# Mutations in a minibinder designed against cytochrome c

The target is cytochrome c from Betaproteobacteria.

Target sequence: MKKLLILLSLVSICTLANAADEPSPAALAGSNGCLICHNASQKLVGPAFKAIAEKYQGQADAQKTLVNKVRNGGAGSWGKIPMPAHPEATEAHLNTIVAWILKGSPS

Starting binder sequence: SEREEAERVFGLEPEERRETIKELYELSEKELDLIEDVFEEVKRLKRERGLSNEEVERILDYLFGGFPLSERAREAARKAKLYLLNNP

In silico complex, binder last:
């Protein structure tokens, strides 16, 4: 009984540690500098994330297109100021951030 | 002083400001466009949204630090930043 209770406690601790170690898409956006110029609902220097999701709604290549735009930077259809490139952002992080934006950037 | 130069240059009307910046810092058209577009947009946002100096500084550091700028363009960007931090 004591050995079984210890095993169940260890499994619970590992599960909590794994969940606590995984960064949210919002945290990834923050650590990659996105939130300096973007937010969910209001245009700042860059478009609101909800405006991006609306523009790309129903476009099959939206994920790939937006990942490439974030990685490479450049001027877009949103305004005169280009977005800086993000060459050090990982493909995995960019895919996570863009997928989250396209879902409407849920809290 | 550096603040006085920032006021003198970036306090000019847009057409005169653009020509003055181009000549004083010997900028390419691409660098001049970037500095002017960022300056006007952040000036507008500071006025219309009431951005704090901390927010203005973060935006400017991110934008001006995120592009490959010549040393002269970095100097012009620093003066633009100084103006924006010292004026409403």
């Amino acid at each position: 009984m004591k050995k079984l209770l210890i095993l169940l406690s260890l499994v619970s601790i590992c599960t909590l540690a794994n969940a606590a170690d995984e960064p949210s898409p919002a945290a990834l956006a923050g650590s990659n500098g996105c939130l300096i110029c973007h937010n969910a609902s209001q245009k700042l220097v860059g478009p609101a994330f909800k405006a991006i999701a609306e523009k790309y709604q129903g476009q099959a290549d939206a994920q790939k297109t937006l990942v490439n735009k974030v990685r490479n930077g450049g001027a877009g259809s949103w305004g005169k100021i280009p977005m800086p490139a993000h060459p050090e952002a990982t493909e995995a992080h960019l895919n996570t951030i863009v997928a989250w934006i396209l879902k409407g950037s849920p809290s | 002083s550096e603040r006085e130069e920032a006021e003198r240059v970036f306090g000019l009307e847009p057409e005169e400001r653009r020509e003055t910046i181009k000549e004083l810092y010997e900028l390419s058209e691409k660098e001049l466009d970037l500095i002017e577009d960022v300056f006007e947009e952040v000036k507008r946002l500071k006025r219309e949204r009431g951005l704090s100096n901390e927010e203005v500084e973060r935006i400017l550091d991110y934008l001006f630090g995120g592009f490959p700028l010549s040393e002269r363009a970095r100097e012009a960007a620093r003066k633009a930043k100084l103006y924006l931090l010292n004026n409403p």

Nothing here was tested at the bench; all structures and all effects on binding are a model's predictions.

## Helices 3 and 4 and a loop position

The first mutant is R49Y/R58D. In the starting binder, Arg49 of helix 3 hydrogen-bonds to the backbone of target Lys43, and Arg58 of helix 4 only grazes target Ile36. The pair is predicted to diminish binding. Tyr49 keeps the backbone bond and adds packing against target Gln42 and Leu44, Asp58 remains at the fringe of Ile36, and binder Ile59 now reaches Ile36 too. These contacts do not explain the decline, though replacing two positive charges with one negative charge may matter. The starting design remains the current lead.

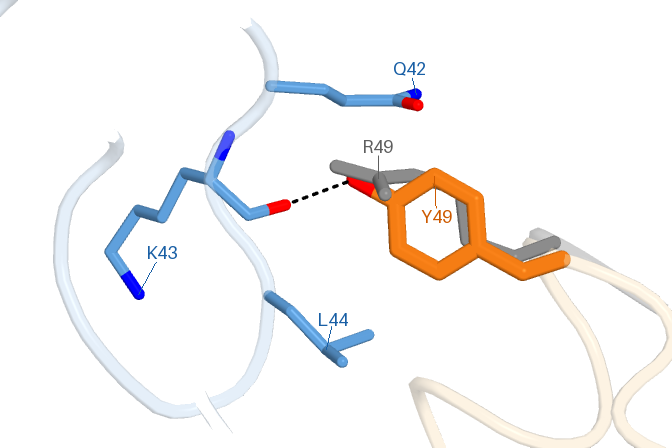
R49Y beside target Gln42, Lys43 and Leu44, with the old side chain in gray, the new one in orange and target residues in blue. Dashes in these pictures mark polar contacts in a single prediction; a bond that most other predictions lack is treated as absent in the text.

E26G removes the side chain of a binder loop residue that has no lasting contact with the target. Predicted binding is essentially unchanged. Gly26 is equally uninvolved, and although binder Phe67 loses its contact with target Met83, this carries no evident cost. The glutamate seems dispensable, but the mutation is not kept.

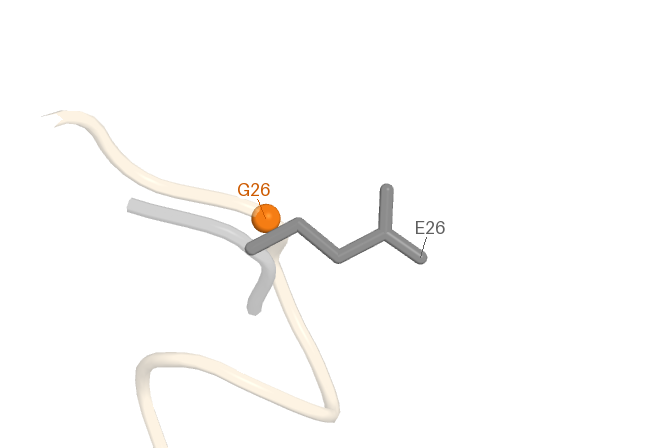
E26G, with no target residue near enough to be drawn.

Y62F takes the hydroxyl from binder Tyr62 in helix 4, which lies against target Gly33, Ile36, Cys37 and Pro84 and hydrogen-bonds to His86. The predicted effect is neutral. Phe62 gives up that bond and the Cys37 contact but packs against Gly33, Ile36, Pro84 and His86, while binder Ile59 gains Ile36. The hydroxyl apparently adds little, or the new packing offsets its loss. Tyr62 stays in the current lead.

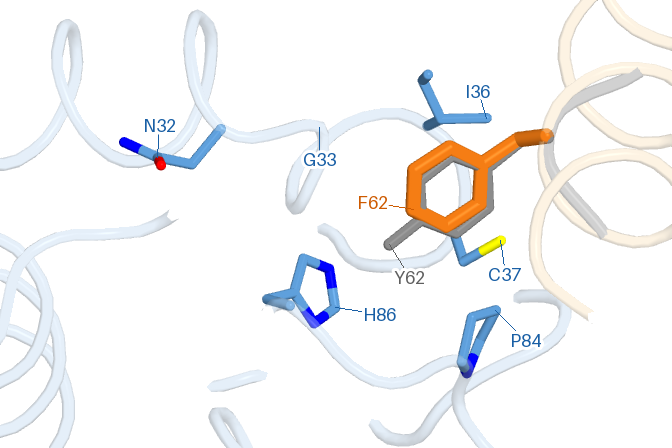
Y62F among target Gly33, Ile36, Cys37, Pro84 and His86.

## The nonpolar patch and its borders

Y62T/L63W changes that same tyrosine and its neighbor Leu63, which rests on target Cys37, Ile81 and Pro84. This mutant is predicted to diminish binding sharply. The model cannot place the binder reliably, so no new contacts can be read. Threonine may be too short to cover the tyrosine's surface, and tryptophan too bulky for the leucine's space, but the two effects cannot be separated.

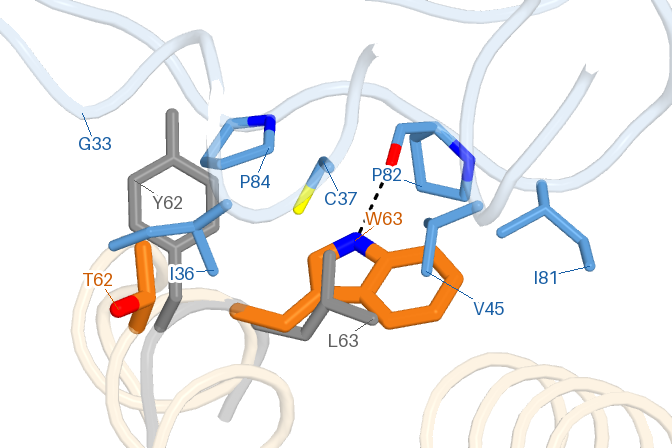
Y62T/L63W near target Ile36, Cys37, Ile81 and Pro84.

In V38R/L45M, both mutations fall in helix 3, where binder Val38 touches target Ile81 and binder Leu45 touches target Leu44 and Val45. The predicted effect is strongly negative, and no dependable binding arrangement emerges. A charged arginine against nonpolar Ile81 is a plausible cause, although the more flexible methionine could also contribute.

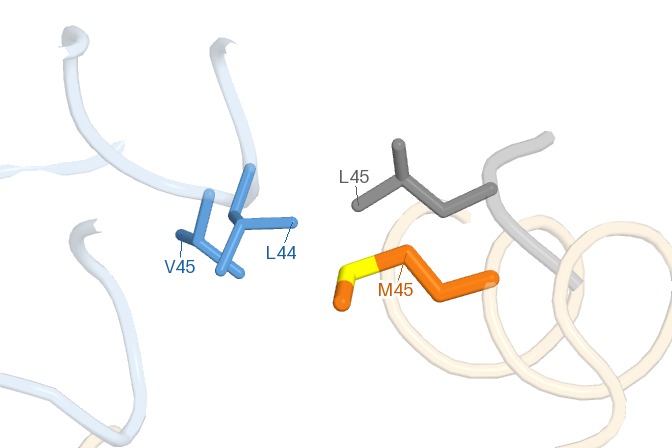
L45M beside target Leu44 and Val45.

R58I/L63W combines a mutation of binder Arg58, at the margin of target Ile36, with tryptophan in place of Leu63, which contacts target Cys37, Ile81 and Pro84. A large loss of binding is predicted, again with the binder's position uncertain. Both mutants containing Trp63 fare badly, which suggests crowding there, though neither tests it alone.

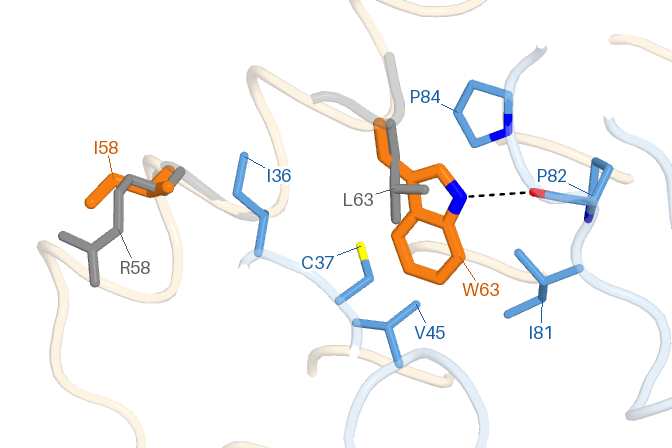
R58I/L63W near target Ile36, Cys37, Ile81 and Pro84.

E41R/I59V alters one residue on each contacting helix. Binder Glu41 forms a salt bridge with target Lys43 and packs against Ile81, while binder Ile59 meets target Val45. Together the mutations are predicted to diminish binding greatly, and the modelled complex is too uncertain to inspect. Arginine would put a positive charge near the lysine, and valine would offer one carbon less for packing; either could be harmful.

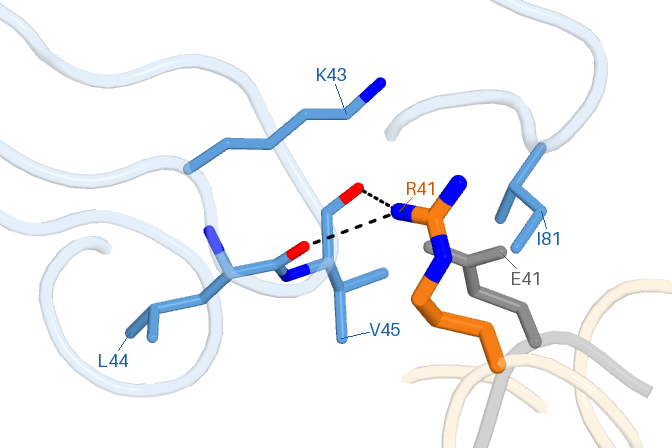
E41R near target Lys43, Leu44, Val45 and Ile81.

## The target segment from Lys80 to His86

D37E/F67K replaces binder Asp37, which lies against target Lys80, and the binder's loop residue Phe67, which covers target Pro82, Met83 and Pro84. The predicted effect is negative. Glu37 keeps Lys80 and adds Ile81, and binder Ile59 picks up Ile36, but Lys67 makes no persistent contact. Aromatic rings pack well on prolines, so losing the phenylalanine is the likelier cause, although the pair does not prove it.

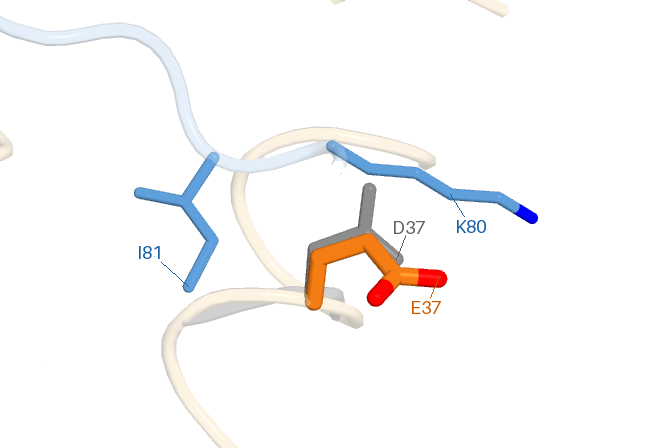
D37E beside target Lys80 and Ile81.

R58F/Y62H puts new rings at two helix 4 positions. Binder Arg58 brushes target Ile36, and Tyr62 spans target Gly33, Ile36, Cys37 and Pro84 while bonding to His86. Binding is predicted to diminish severely, with no trustworthy placement of the binder. The shorter histidine may fail to span the site, or Phe58 may disturb the fit near Ile36.

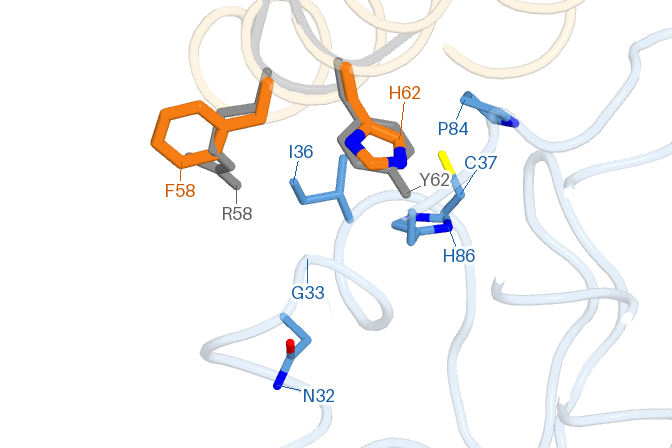
R58F/Y62H near target Gly33, Ile36, Cys37, Pro84 and His86.

Y62R changes only binder Tyr62, with its hydrogen bond to target His86 and its packing on Gly33, Ile36, Cys37 and Pro84. The mutation is predicted to boost binding. Arg62 no longer touches Gly33 or Cys37, but it packs against Ile36, Pro84 and His86, retains a hydrogen bond to His86 and adds one to the backbone of Ala85. Its long side chain probably preserves enough packing while carrying hydrogen-bond donors to a backbone carbonyl. A need for reach would also fit the tolerance of phenylalanine and the poor showing of the pairs containing threonine or histidine. This mutant becomes the current lead, and Arg62 is carried forward.

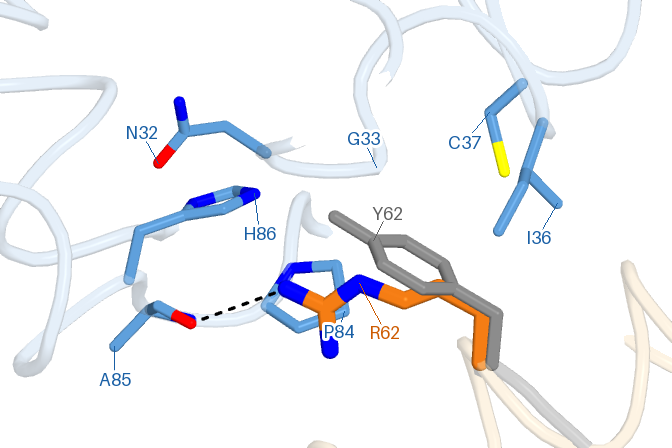
Y62R among target Ile36, Pro84, Ala85 and His86.

D37Y/L63F is made on the new lead, in which binder Asp37 contacts target Lys80 and binder Leu63 contacts target Ile81 and Pro84. The predicted effect is large and negative. Tyr37 hydrogen-bonds to target Lys43 and the Val45 backbone and packs on Ile81, while Phe63 adds Val45 to the leucine's partners. Binder Asp33 gains a salt bridge to target Lys80, and binder Arg44 bonds to the backbone of target Leu44. However, binder Val38 and Glu41 both lose Ile81, and binder Leu45 loses Val45. The two rings appear to shift helix 3 off its nonpolar footing, and the added polar contacts do not seem to compensate.

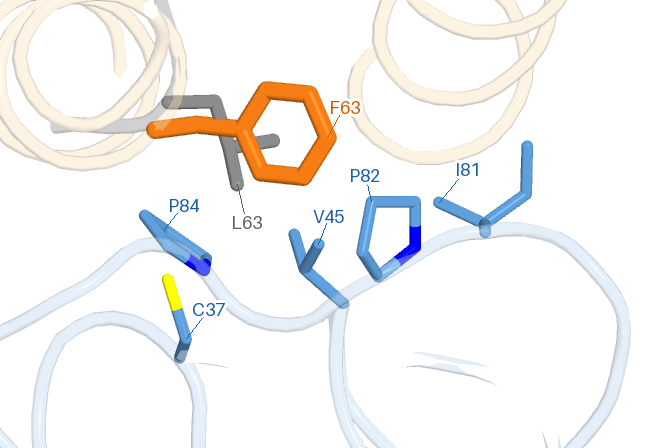
L63F near target Val45, Ile81 and Pro84.

L51F/F67T mutates two binder loop residues: Leu51, in slight contact with target Leu44, and Phe67, which sits over target Pro82, Met83 and Pro84. It is predicted to diminish binding substantially. Phe51 packs against Leu44, but Thr67 only skims Pro82. Binder Leu45 and Ile59 both lose target Val45, while binder Leu63 gains it and Asp37 gains Ile81. As with Lys67, the proline-rich surface is left largely uncovered, though Phe51 may share responsibility by unsettling the packing around Val45.

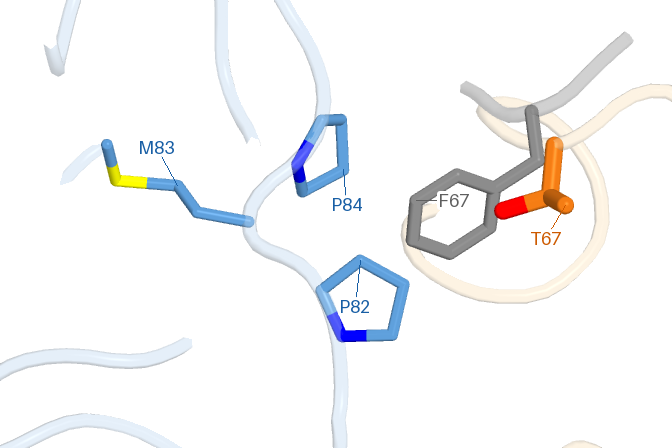
F67T beside target Pro82, Met83 and Pro84.

## The target loop from Gln42 to Val45

I59A shortens binder Ile59, which in the current lead bridges target Ile36 and Val45. Its predicted effect is strongly negative. Ala59 hardly reaches Ile36 and loses Val45. Binder Glu41 and Leu63 now contact Val45 instead, and Leu63 trades target Ile81 for Cys37. The isoleucine likely fills a space that its neighbors cannot cover without rearranging, which is also consistent with the result for the Val59 pair.

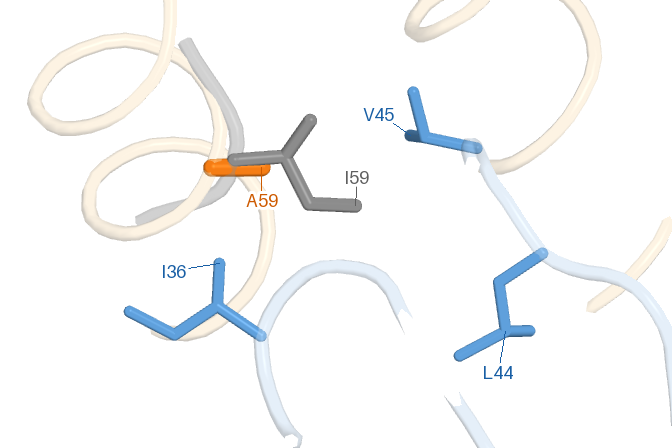
I59A near target Ile36, Leu44 and Val45.

R49W replaces binder Arg49, which now packs against target Gln42 as well as bonding to the Lys43 backbone. The model predicts diminished binding. Trp49 keeps the Gln42 contact but loses the hydrogen bond, and binder Leu63 gains target Val45. The lost bond may not be the whole explanation, since the Tyr49 pair retains it and also declines. A flexible, positively charged side chain may simply suit this polar edge better than a ring.

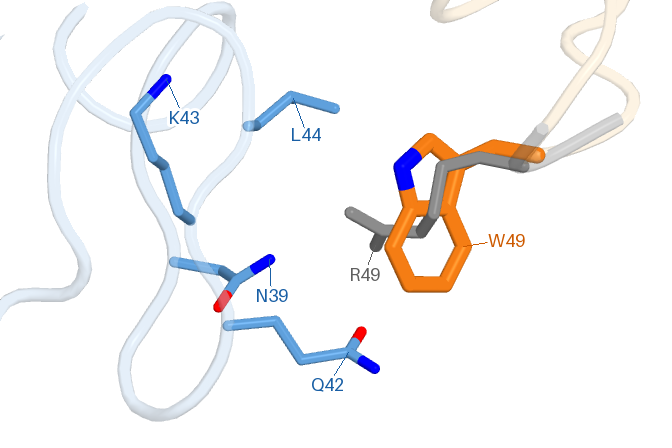
R49W near target Asn39, Gln42, Lys43 and Leu44.

E41K reverses the charge of binder Glu41, the salt-bridge partner of target Lys43 and a packing partner of Ile81. The predicted effect is negative. Lys41 still touches Ile81 but brings a like charge close to Lys43, as binder Arg44 already does. With packing preserved, the switch from attraction to repulsion is the probable cause, and it may also contribute in the earlier Arg41 pair.

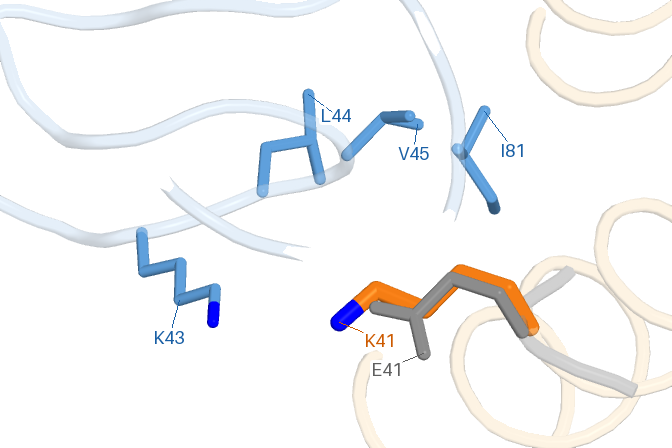
E41K near target Lys43 and Ile81.

## The Pro82 edge

L34F/E55Q changes binder Leu34 in helix 3, which rests on target Pro82, and Glu55 in helix 4, which has no sustained target contact. The pair is predicted to boost binding. Phe34 packs on the same proline, and Gln55 likewise stays out of steady contact. A flat ring may cover the proline better than leucine does, but removing a negative charge could also help, and neither mutation is tested alone. Both are kept.

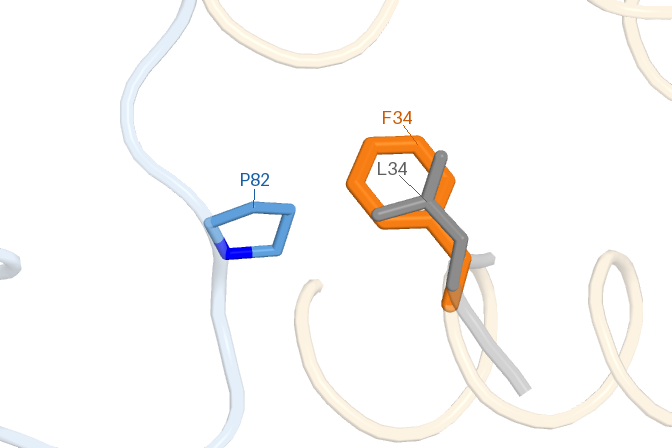
L34F beside target Pro82.

## The resulting interface

The best design overall is L34F/E55Q/Y62R. It is predicted to bind far better than the starting design, and its interface is modelled with confidence.

Final binder sequence: SEREEAERVFGLEPEERRETIKELYELSEKELDFIEDVFEEVKRLKRERGLSNEQVERILDRLFGGFPLSERAREAARKAKLYLLNNP

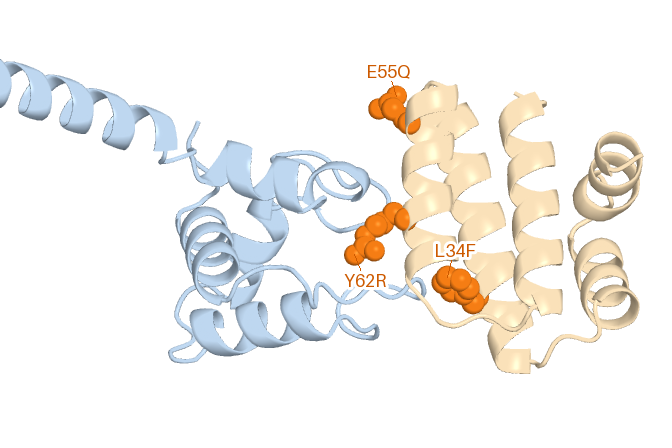
The whole final complex, with the target in pale blue, the binder in pale orange and the side chains that differ from the start as orange spheres.

The predictions favor a closely fitted aliphatic center, with binder Val38 on target Ile81, Leu45 on Leu44 and Val45, Ile59 on Ile36 and Val45, and Leu63 on Ile81 and Pro84. The evidence is most direct at position 59, where alanine alone is very costly. Aromatic residues at position 63 and arginine at position 38 also look unfavorable, though they appear only in pairs.

Over the target's Pro82–Pro84 stretch, the predictions favor keeping binder Phe67 over lysine or threonine, and the best design adds a second ring, Phe34, against Pro82. Both inferences rest on double mutants.

At the polar borders, the model prefers binder Glu41 opposite target Lys43, Arg49 against Gln42 and the Lys43 backbone, and a long hydrogen-bond donor, Arg62, reaching Ala85 and His86. It disfavors a positive charge at position 41, a bulky ring at position 49, and mutations that gain peripheral contacts at the expense of the central packing.